Designing a minibinder against a viral A-type inclusion protein from Psychroflexus

The binder covers a mostly helical surface of the target, a viral A-type inclusion protein from Psychroflexus. Methionines and aromatic side chains form an oily patch there, bordered by acidic, basic and small polar residues. The binder is 65 residues long and meets this surface with two helices.

Target sequence: MKFILKSILIGMVFISFSCQKEEESAEAKAFDAQMKQTIQIHDDVMPQMSKINNLITELESEKEELESLEEVNTQLVGEHAAAIADLQKAHDIMMAWMKSFSSSFSRTEINTGLQAKDKDSIKAKVELLEMQYNSAEEMKAAINFSIENAQKVLAKQSL

Starting binder sequence: QNADDLARELGRAMFMRYFALMEALKENEGDDDEEFEELADEAEKMFEKMMKTMQKIIKALDKQQ

Backbone model:
Amino acid sequence: MKFILKSILIGMVFISFSCQKEEESAEAKAFDAQMKQTIQIHDDVMPQMSKINNLITELESEKEELESLEEVNTQLVGEHAAAIADLQKAHDIMMAWMKSFSSSFSRTEINTGLQAKDKDSIKAKVELLEMQYNSAEEMKAAINFSIENAQKVLAKQSL
Amino acid sequence: QNADDLARELGRAMFMRYFALMEALKENEGDDDEEFEELADEAEKMFEKMMKTMQKIIKALDKQQ
């Protein structure tokens, strides 16, 4: 019985070491994959971001024309104003996200990968990246909505 | 499509430059509060200008299609 117990303890130590090594490697690979996905969301939103200033200019011009009419459609003026405000907010959301992201990670973590070596630091970095990924998806949704709404408002006037 | 690809590429390049600048500012945080604030403000203004320039370039490319 004493020899069996010693063999079990030795085997448990080896199993634990092997599991810990594989877990650390798997976490590093997952971190790199999610980092790439998070930055890809930013990149994929950029075509939409490129439209914002032009849409604001068009909405402001149409709003001014509507306000100059003898009979002012206050609902349509309000819709133009709200669309402009949403586009400004969409711009601010991207700026805020980039500031938050750049304060959370290093260029080494982006280019080379997870640098933390202890379990608590690894977990903290993985959780932080999950938060930034979710924030990027929310940012993408907000930006796309603001642009689609602005285009819809402009289409009402052009028709 | 060409305009979309250019927006992705320019957007990524602008982000990486903003990132590098903010990382350099973070390394110097607390040395001189006035200088840090001026540099951070300049970084944000430069990025705003680059975004506006990108939007103008993309608009011009869309007209060529």

All structures and binding outcomes here are computed, and none has been tested by experiment. Each step makes one or more substitutions in the binder and compares the variant with the baseline, the best design so far.

1. What is the binding outcome of Ala40 to Ser with Ile58 to Val? Result: a predicted improvement. Both sit in the binder's second helix. Ala40 has no lasting target contact, while serine brushes the target's Lys99. Ile58 only grazes the target's Ser50, whereas the shorter valine settles against it. Either change could be responsible, and both pass into the new baseline.

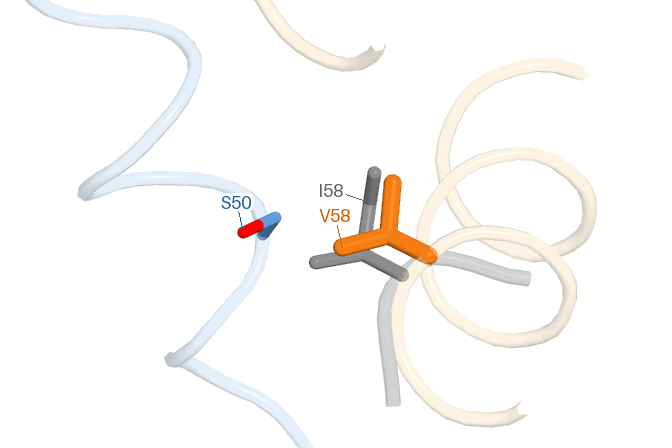
Ile58 to Val beside the target's Ser50, with the old side chain gray, the new one orange and target residues blue. Dashes in these pictures mark polar contacts in a single prediction; the text counts only contacts that most of the models share.

2. Does the variant with Gly11 to Ala and Gln55 to Asn hold the target more tightly? Result: seemingly not; its predicted grip loosens. In the first helix, Ala11 presses on the target's Met46 and Pro47, where glycine only skims His42 and Met46. In the second, Asn55 still touches the target's Ser50 but loses glutamine's hydrogen bonds to Asn53 and the Met49 backbone. Crowding or shortened reach could explain the loss, and the baseline stays.

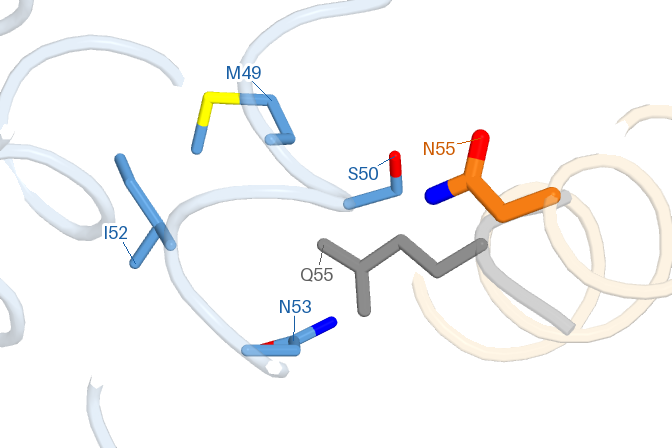
Gln55 to Asn, with the target's Met49, Ser50 and Asn53.

3. Would you expect Gly11 to Ser to destabilise the complex? Result: yes, it is likely destabilised. Serine adds contact with the target's Asp43 and Met46, but the binder's Asp4 leaves the target's Pro47, and its Tyr18 and Glu44 let go of the target's Lys99. Even a small side chain here may nudge the binder out of position. Glycine stays.

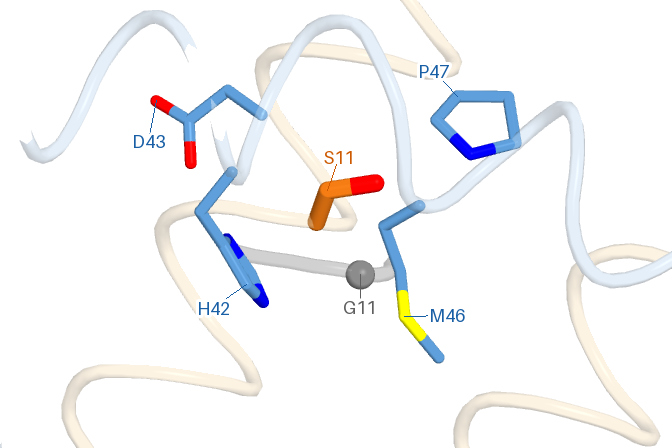
Gly11 to Ser among the target's His42, Asp43, Met46 and Pro47.

4. Is Tyr18 to Asn with Phe47 to Leu an upgrade? Result: no, the prediction is more of a sidegrade. Tyr18, in the first helix, lies against the target's Met98 and Lys99; asparagine trades that packing for a hydrogen bond to Ser102. Leu47, in the second, meets the target's Met95 and Met98 as phenylalanine does. The substitutions may each be neutral or may cancel out, and the pair is not adopted.

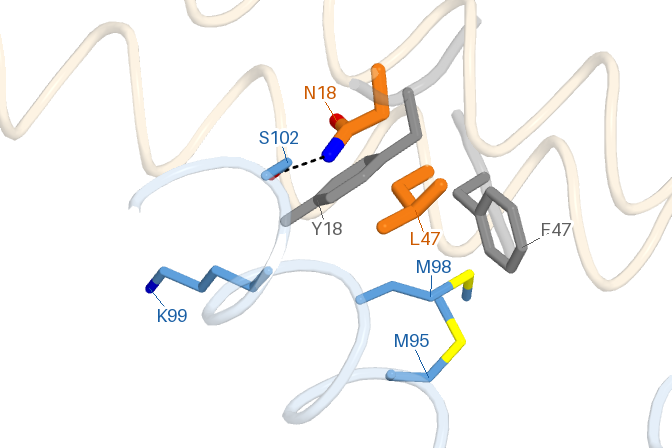
Tyr18 to Asn and Phe47 to Leu, with the target's Met95, Met98, Lys99 and Ser102.

5. Evaluate Arg12 to Thr: better binder, worse binder, or equivalent? Result: a far worse binder in the prediction. Arginine reaches from the first helix to lie along the target's Ile39 and form a salt bridge with Asp43. Threonine touches and hydrogen-bonds to Asp43, but has no charge and misses Ile39. A short polar group appears to be a poor replacement, so arginine stays.

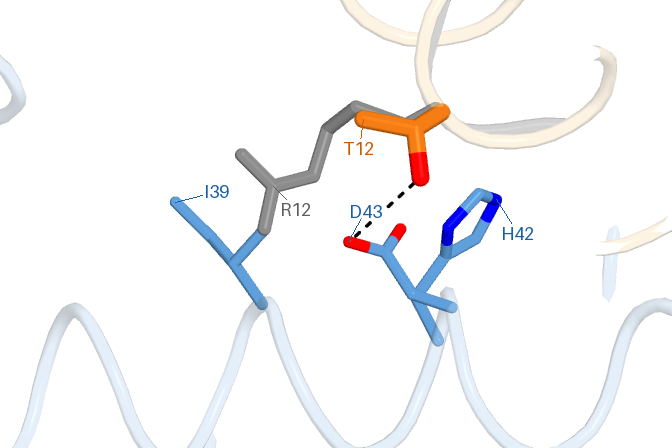
Arg12 to Thr near the target's Ile39, His42 and Asp43.

6. Say we put Phe19 to Gln into the binder: gain, loss, or no real change? Result: no real change is predicted. This first-helix ring touches the target's Phe101, Ser102, Phe105, Ser106, Arg107 and Ile110, and glutamine keeps only Ile110. The contacts do not explain why shedding so much costs so little. The baseline retains phenylalanine.

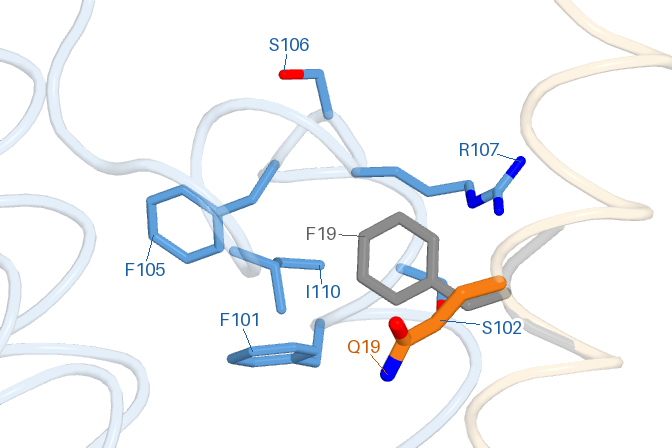
Phe19 to Gln, with the target's Phe101, Phe105, Arg107 and Ile110.

7. What happens to binding with Glu44 to Asp and Met51 to Ile? Result: a predicted reduction. In the second helix, Asp44 preserves the salt bridge to the target's Lys99 but loses glutamate's contact with Met95. Flexible Met51 nestles against the target's Met46 and Met49, while branched isoleucine merely grazes His91. Both replacements are shorter, so lost reach is a plausible cause, though their shares are unknown. Neither is kept.

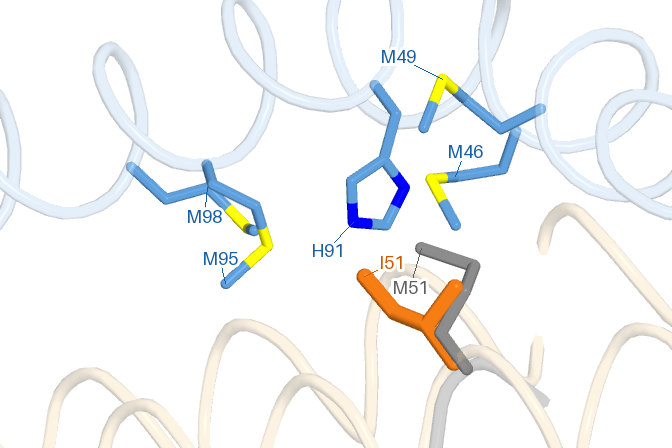
Met51 to Ile, with the target's Met46, Met49 and His91.

8. Does the Arg12 to Lys variant grip the target more tightly? Result: seemingly not; the modelled grip loosens. Lysine keeps the positive charge and touches the target's Asp43, yet the salt bridge and the Ile39 contact disappear. Taken with step 5, this suggests that arginine's length and broad charged tip matter more than charge alone. Arginine remains.

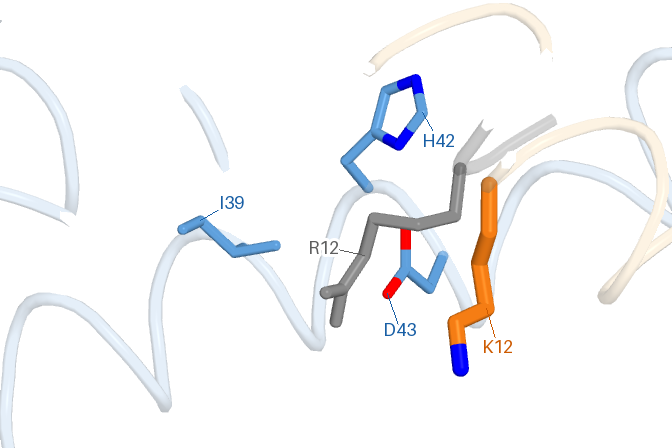
Arg12 to Lys beside the target's Ile39 and Asp43.

9. Would you expect Arg8 to His with Glu48 to Gln to destabilise the complex? Result: yes, it is predicted to be strongly destabilised. In the baseline, first-helix Arg8 forms a salt bridge with the target's Asp44 and rests on Pro47, while second-helix Glu48 touches the target's His91. The variant cannot be placed reliably, so its contacts are unknown. Histidine, shorter and mostly uncharged, would probably lose the bridge, but Gln48 may contribute too. Both are dropped.

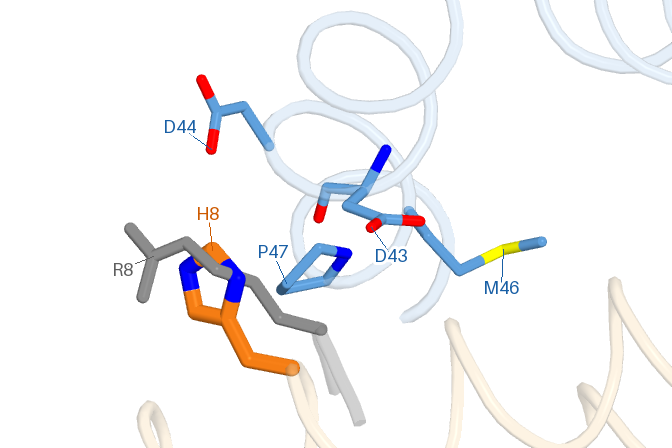
Arg8 to His, with the target's Asp44 and Pro47.

10. Is Met54 to Leu with Gln55 to Asn an upgrade? Result: no, a predicted sidegrade, and the baseline holds. Met54, in the second helix, contacts the target's Met46 and Ser50; leucine only skims Met46. Asn55 again gives up the hydrogen bonds to the target's Met49 and Asn53. These contacts seem dispensable here, which points toward Ala11 as the trouble in step 2 without proving it.

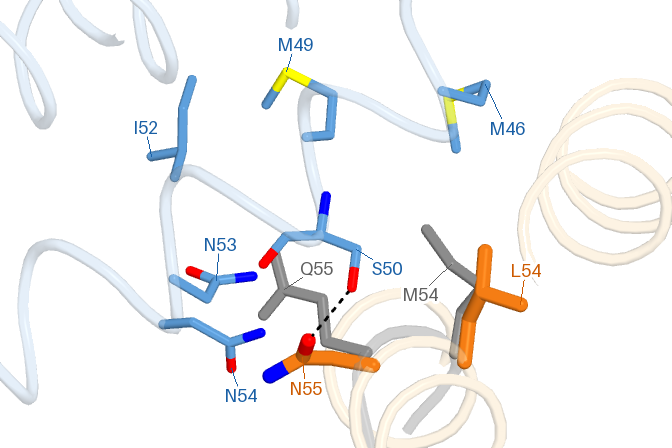
Met54 to Leu and Gln55 to Asn, with the target's Met46, Met49, Ser50 and Asn53.

11. How does Phe15 to Ala rate: better, worse, or equivalent? Result: a worse binder, as modelled. The ring extends from the first helix into a pocket lined by the target's His42, Trp97, Met98 and Phe101. Alanine reaches only Met98, and the binder's Phe19 shifts off the target's Phe105, Ser106 and Arg107. The largely hydrophobic pocket probably needs filling, so phenylalanine stays.

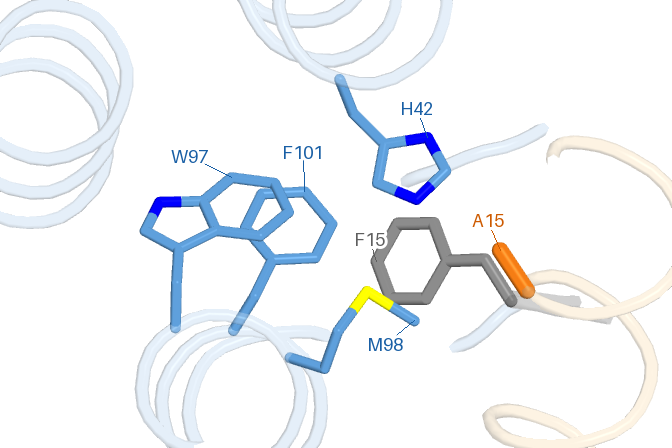
Phe15 to Ala among the target's His42, Trp97, Met98 and Phe101.

12. Say we introduce Asp4 to Thr and Arg8 to Asp: gain, loss, or no real change? Result: a large predicted loss. Both original residues, early in the first helix, rest on the target's Pro47, and the variant has no dependable modelled position. Asp8 would put a negative charge near the target's Asp44, turning attraction into repulsion. Loss of that salt bridge would also fit step 9, though neither step isolates Arg8. The baseline is unchanged.

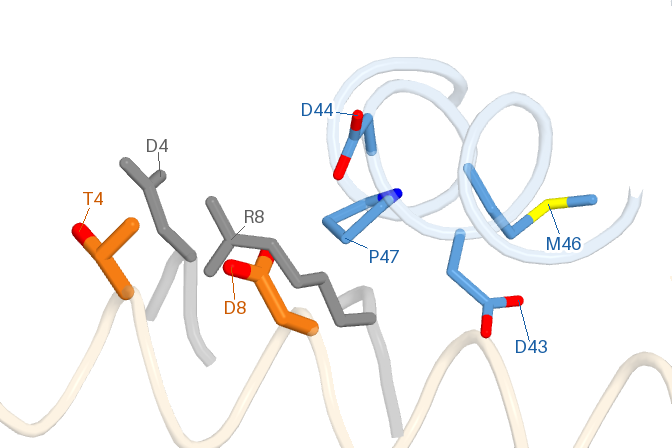
Asp4 to Thr and Arg8 to Asp, with the target's Asp43, Asp44 and Pro47.

13. What is the binding outcome of Phe15 to Tyr with Tyr18 to Trp? Result: a large predicted reduction. The model leaves the binder's placement uncertain. Tyr15 would push a hydroxyl into the pocket by the target's Trp97 and Phe101, and Trp18 would set a bulkier ring against Met98 and Lys99. Either could overcrowd the interface, and neither is kept.

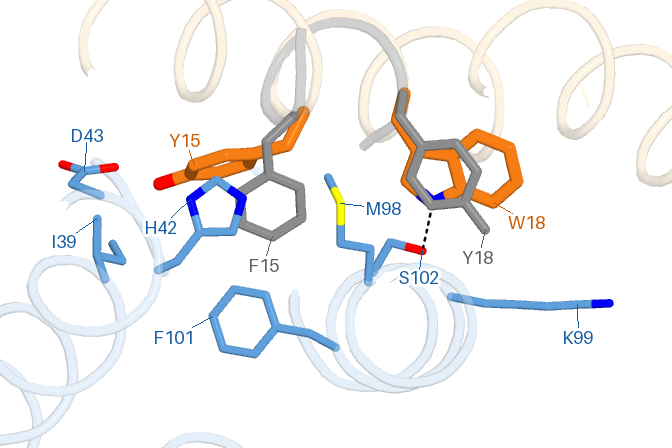
Phe15 to Tyr and Tyr18 to Trp, with the target's His42, Met98, Lys99 and Phe101.

14. Does the variant with Gly11 to Glu and Glu48 to Gln hold on more tightly? Result: seemingly not; its predicted grip is much looser. No trustworthy arrangement emerges. Glu11 would force a long, charged side chain into the narrow space by the target's Met46. However, Gln48 removes a charge beside the target's His91 and also appears in step 9, so it cannot be cleared. Both are set aside.

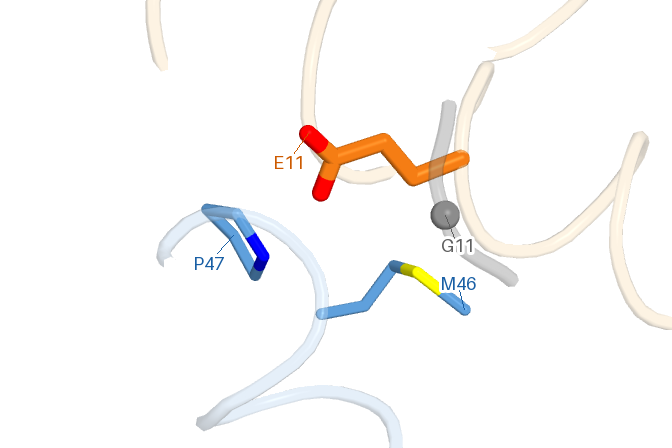
Gly11 to Glu beside the target's Met46 and Pro47.

15. Would you expect Gly11 to Ile to destabilise the complex? Result: yes, the prediction is for severe destabilisation. Where glycine lies close to the target's His42 and Met46, isoleucine leaves the binder without a convincing fit. Every replacement tried here, oily or polar, belongs to a poorer variant, suggesting that the problem is space. Glycine stays.

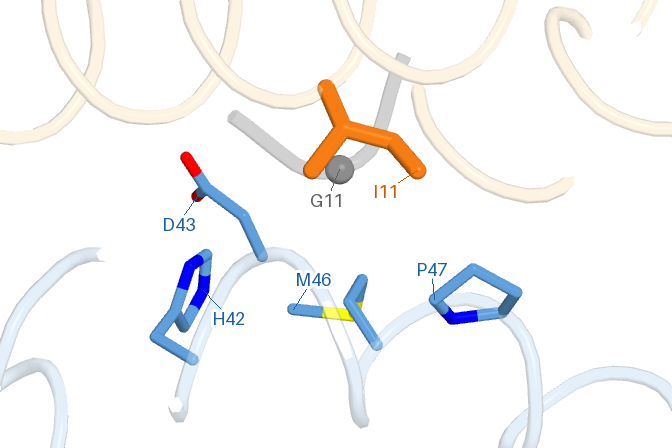
Gly11 to Ile among the target's His42, Asp43, Met46 and Pro47.

16. Is Phe47 to Leu by itself an upgrade? Result: yes, a large predicted upgrade, and the new baseline. Leucine keeps the ring's contacts with the target's Met95 and Met98. The binder's Ala7 now reaches the target's Met46, and its Met14 reaches Met46 and Met98, although its Tyr18, Met54 and Gln55 each shed some packing. The smaller side chain may let the hydrophobic surfaces mesh better. Tyr18 to Asn apparently cancels this benefit in step 4.

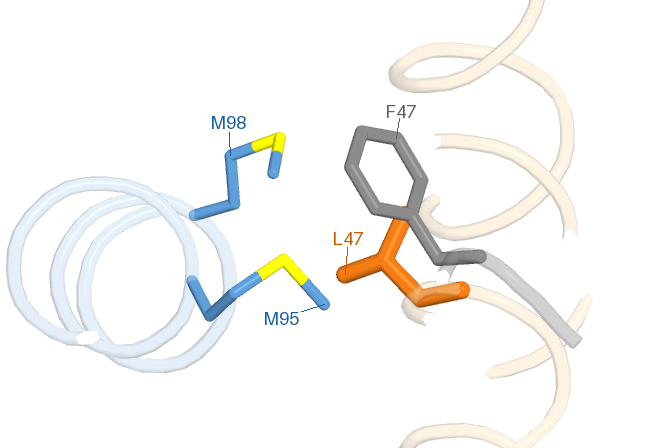
Phe47 to Leu against the target's Met95 and Met98.

The best design carries Ala40 to Ser, Phe47 to Leu and Ile58 to Val. It is predicted to bind far better than the starting design, with a confidently modelled interface.

Final binder sequence: QNADDLARELGRAMFMRYFALMEALKENEGDDDEEFEELSDEAEKMLEKMMKTMQKIVKALDKQQ

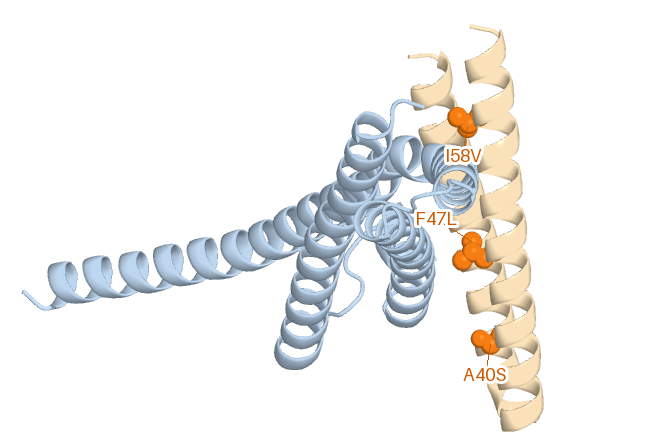
The whole final complex, with the target pale blue, the binder pale orange and side chains that differ from the start as orange spheres.

What does this target want from a binder? The predictions favor a closely fitted hydrophobic centre: phenylalanine at binder position 15 for the pocket around the target's Trp97 and Phe101, leucine at 47 against Met95 and Met98, and glycine at 11 to leave room by Met46. At the acidic edge, they favor arginine at 12 for the target's Asp43. Evidence from paired substitutions also supports keeping the binder's Arg8, Tyr18, Glu44, Glu48 and Met51, along with Ser40 and Val58. Positions 19, 54 and 55 appear more tolerant. On these predictions, avoid adding a side chain at 11, replacing the arginines, emptying the pocket at 15, or enlarging the rings at 15 and 18 together.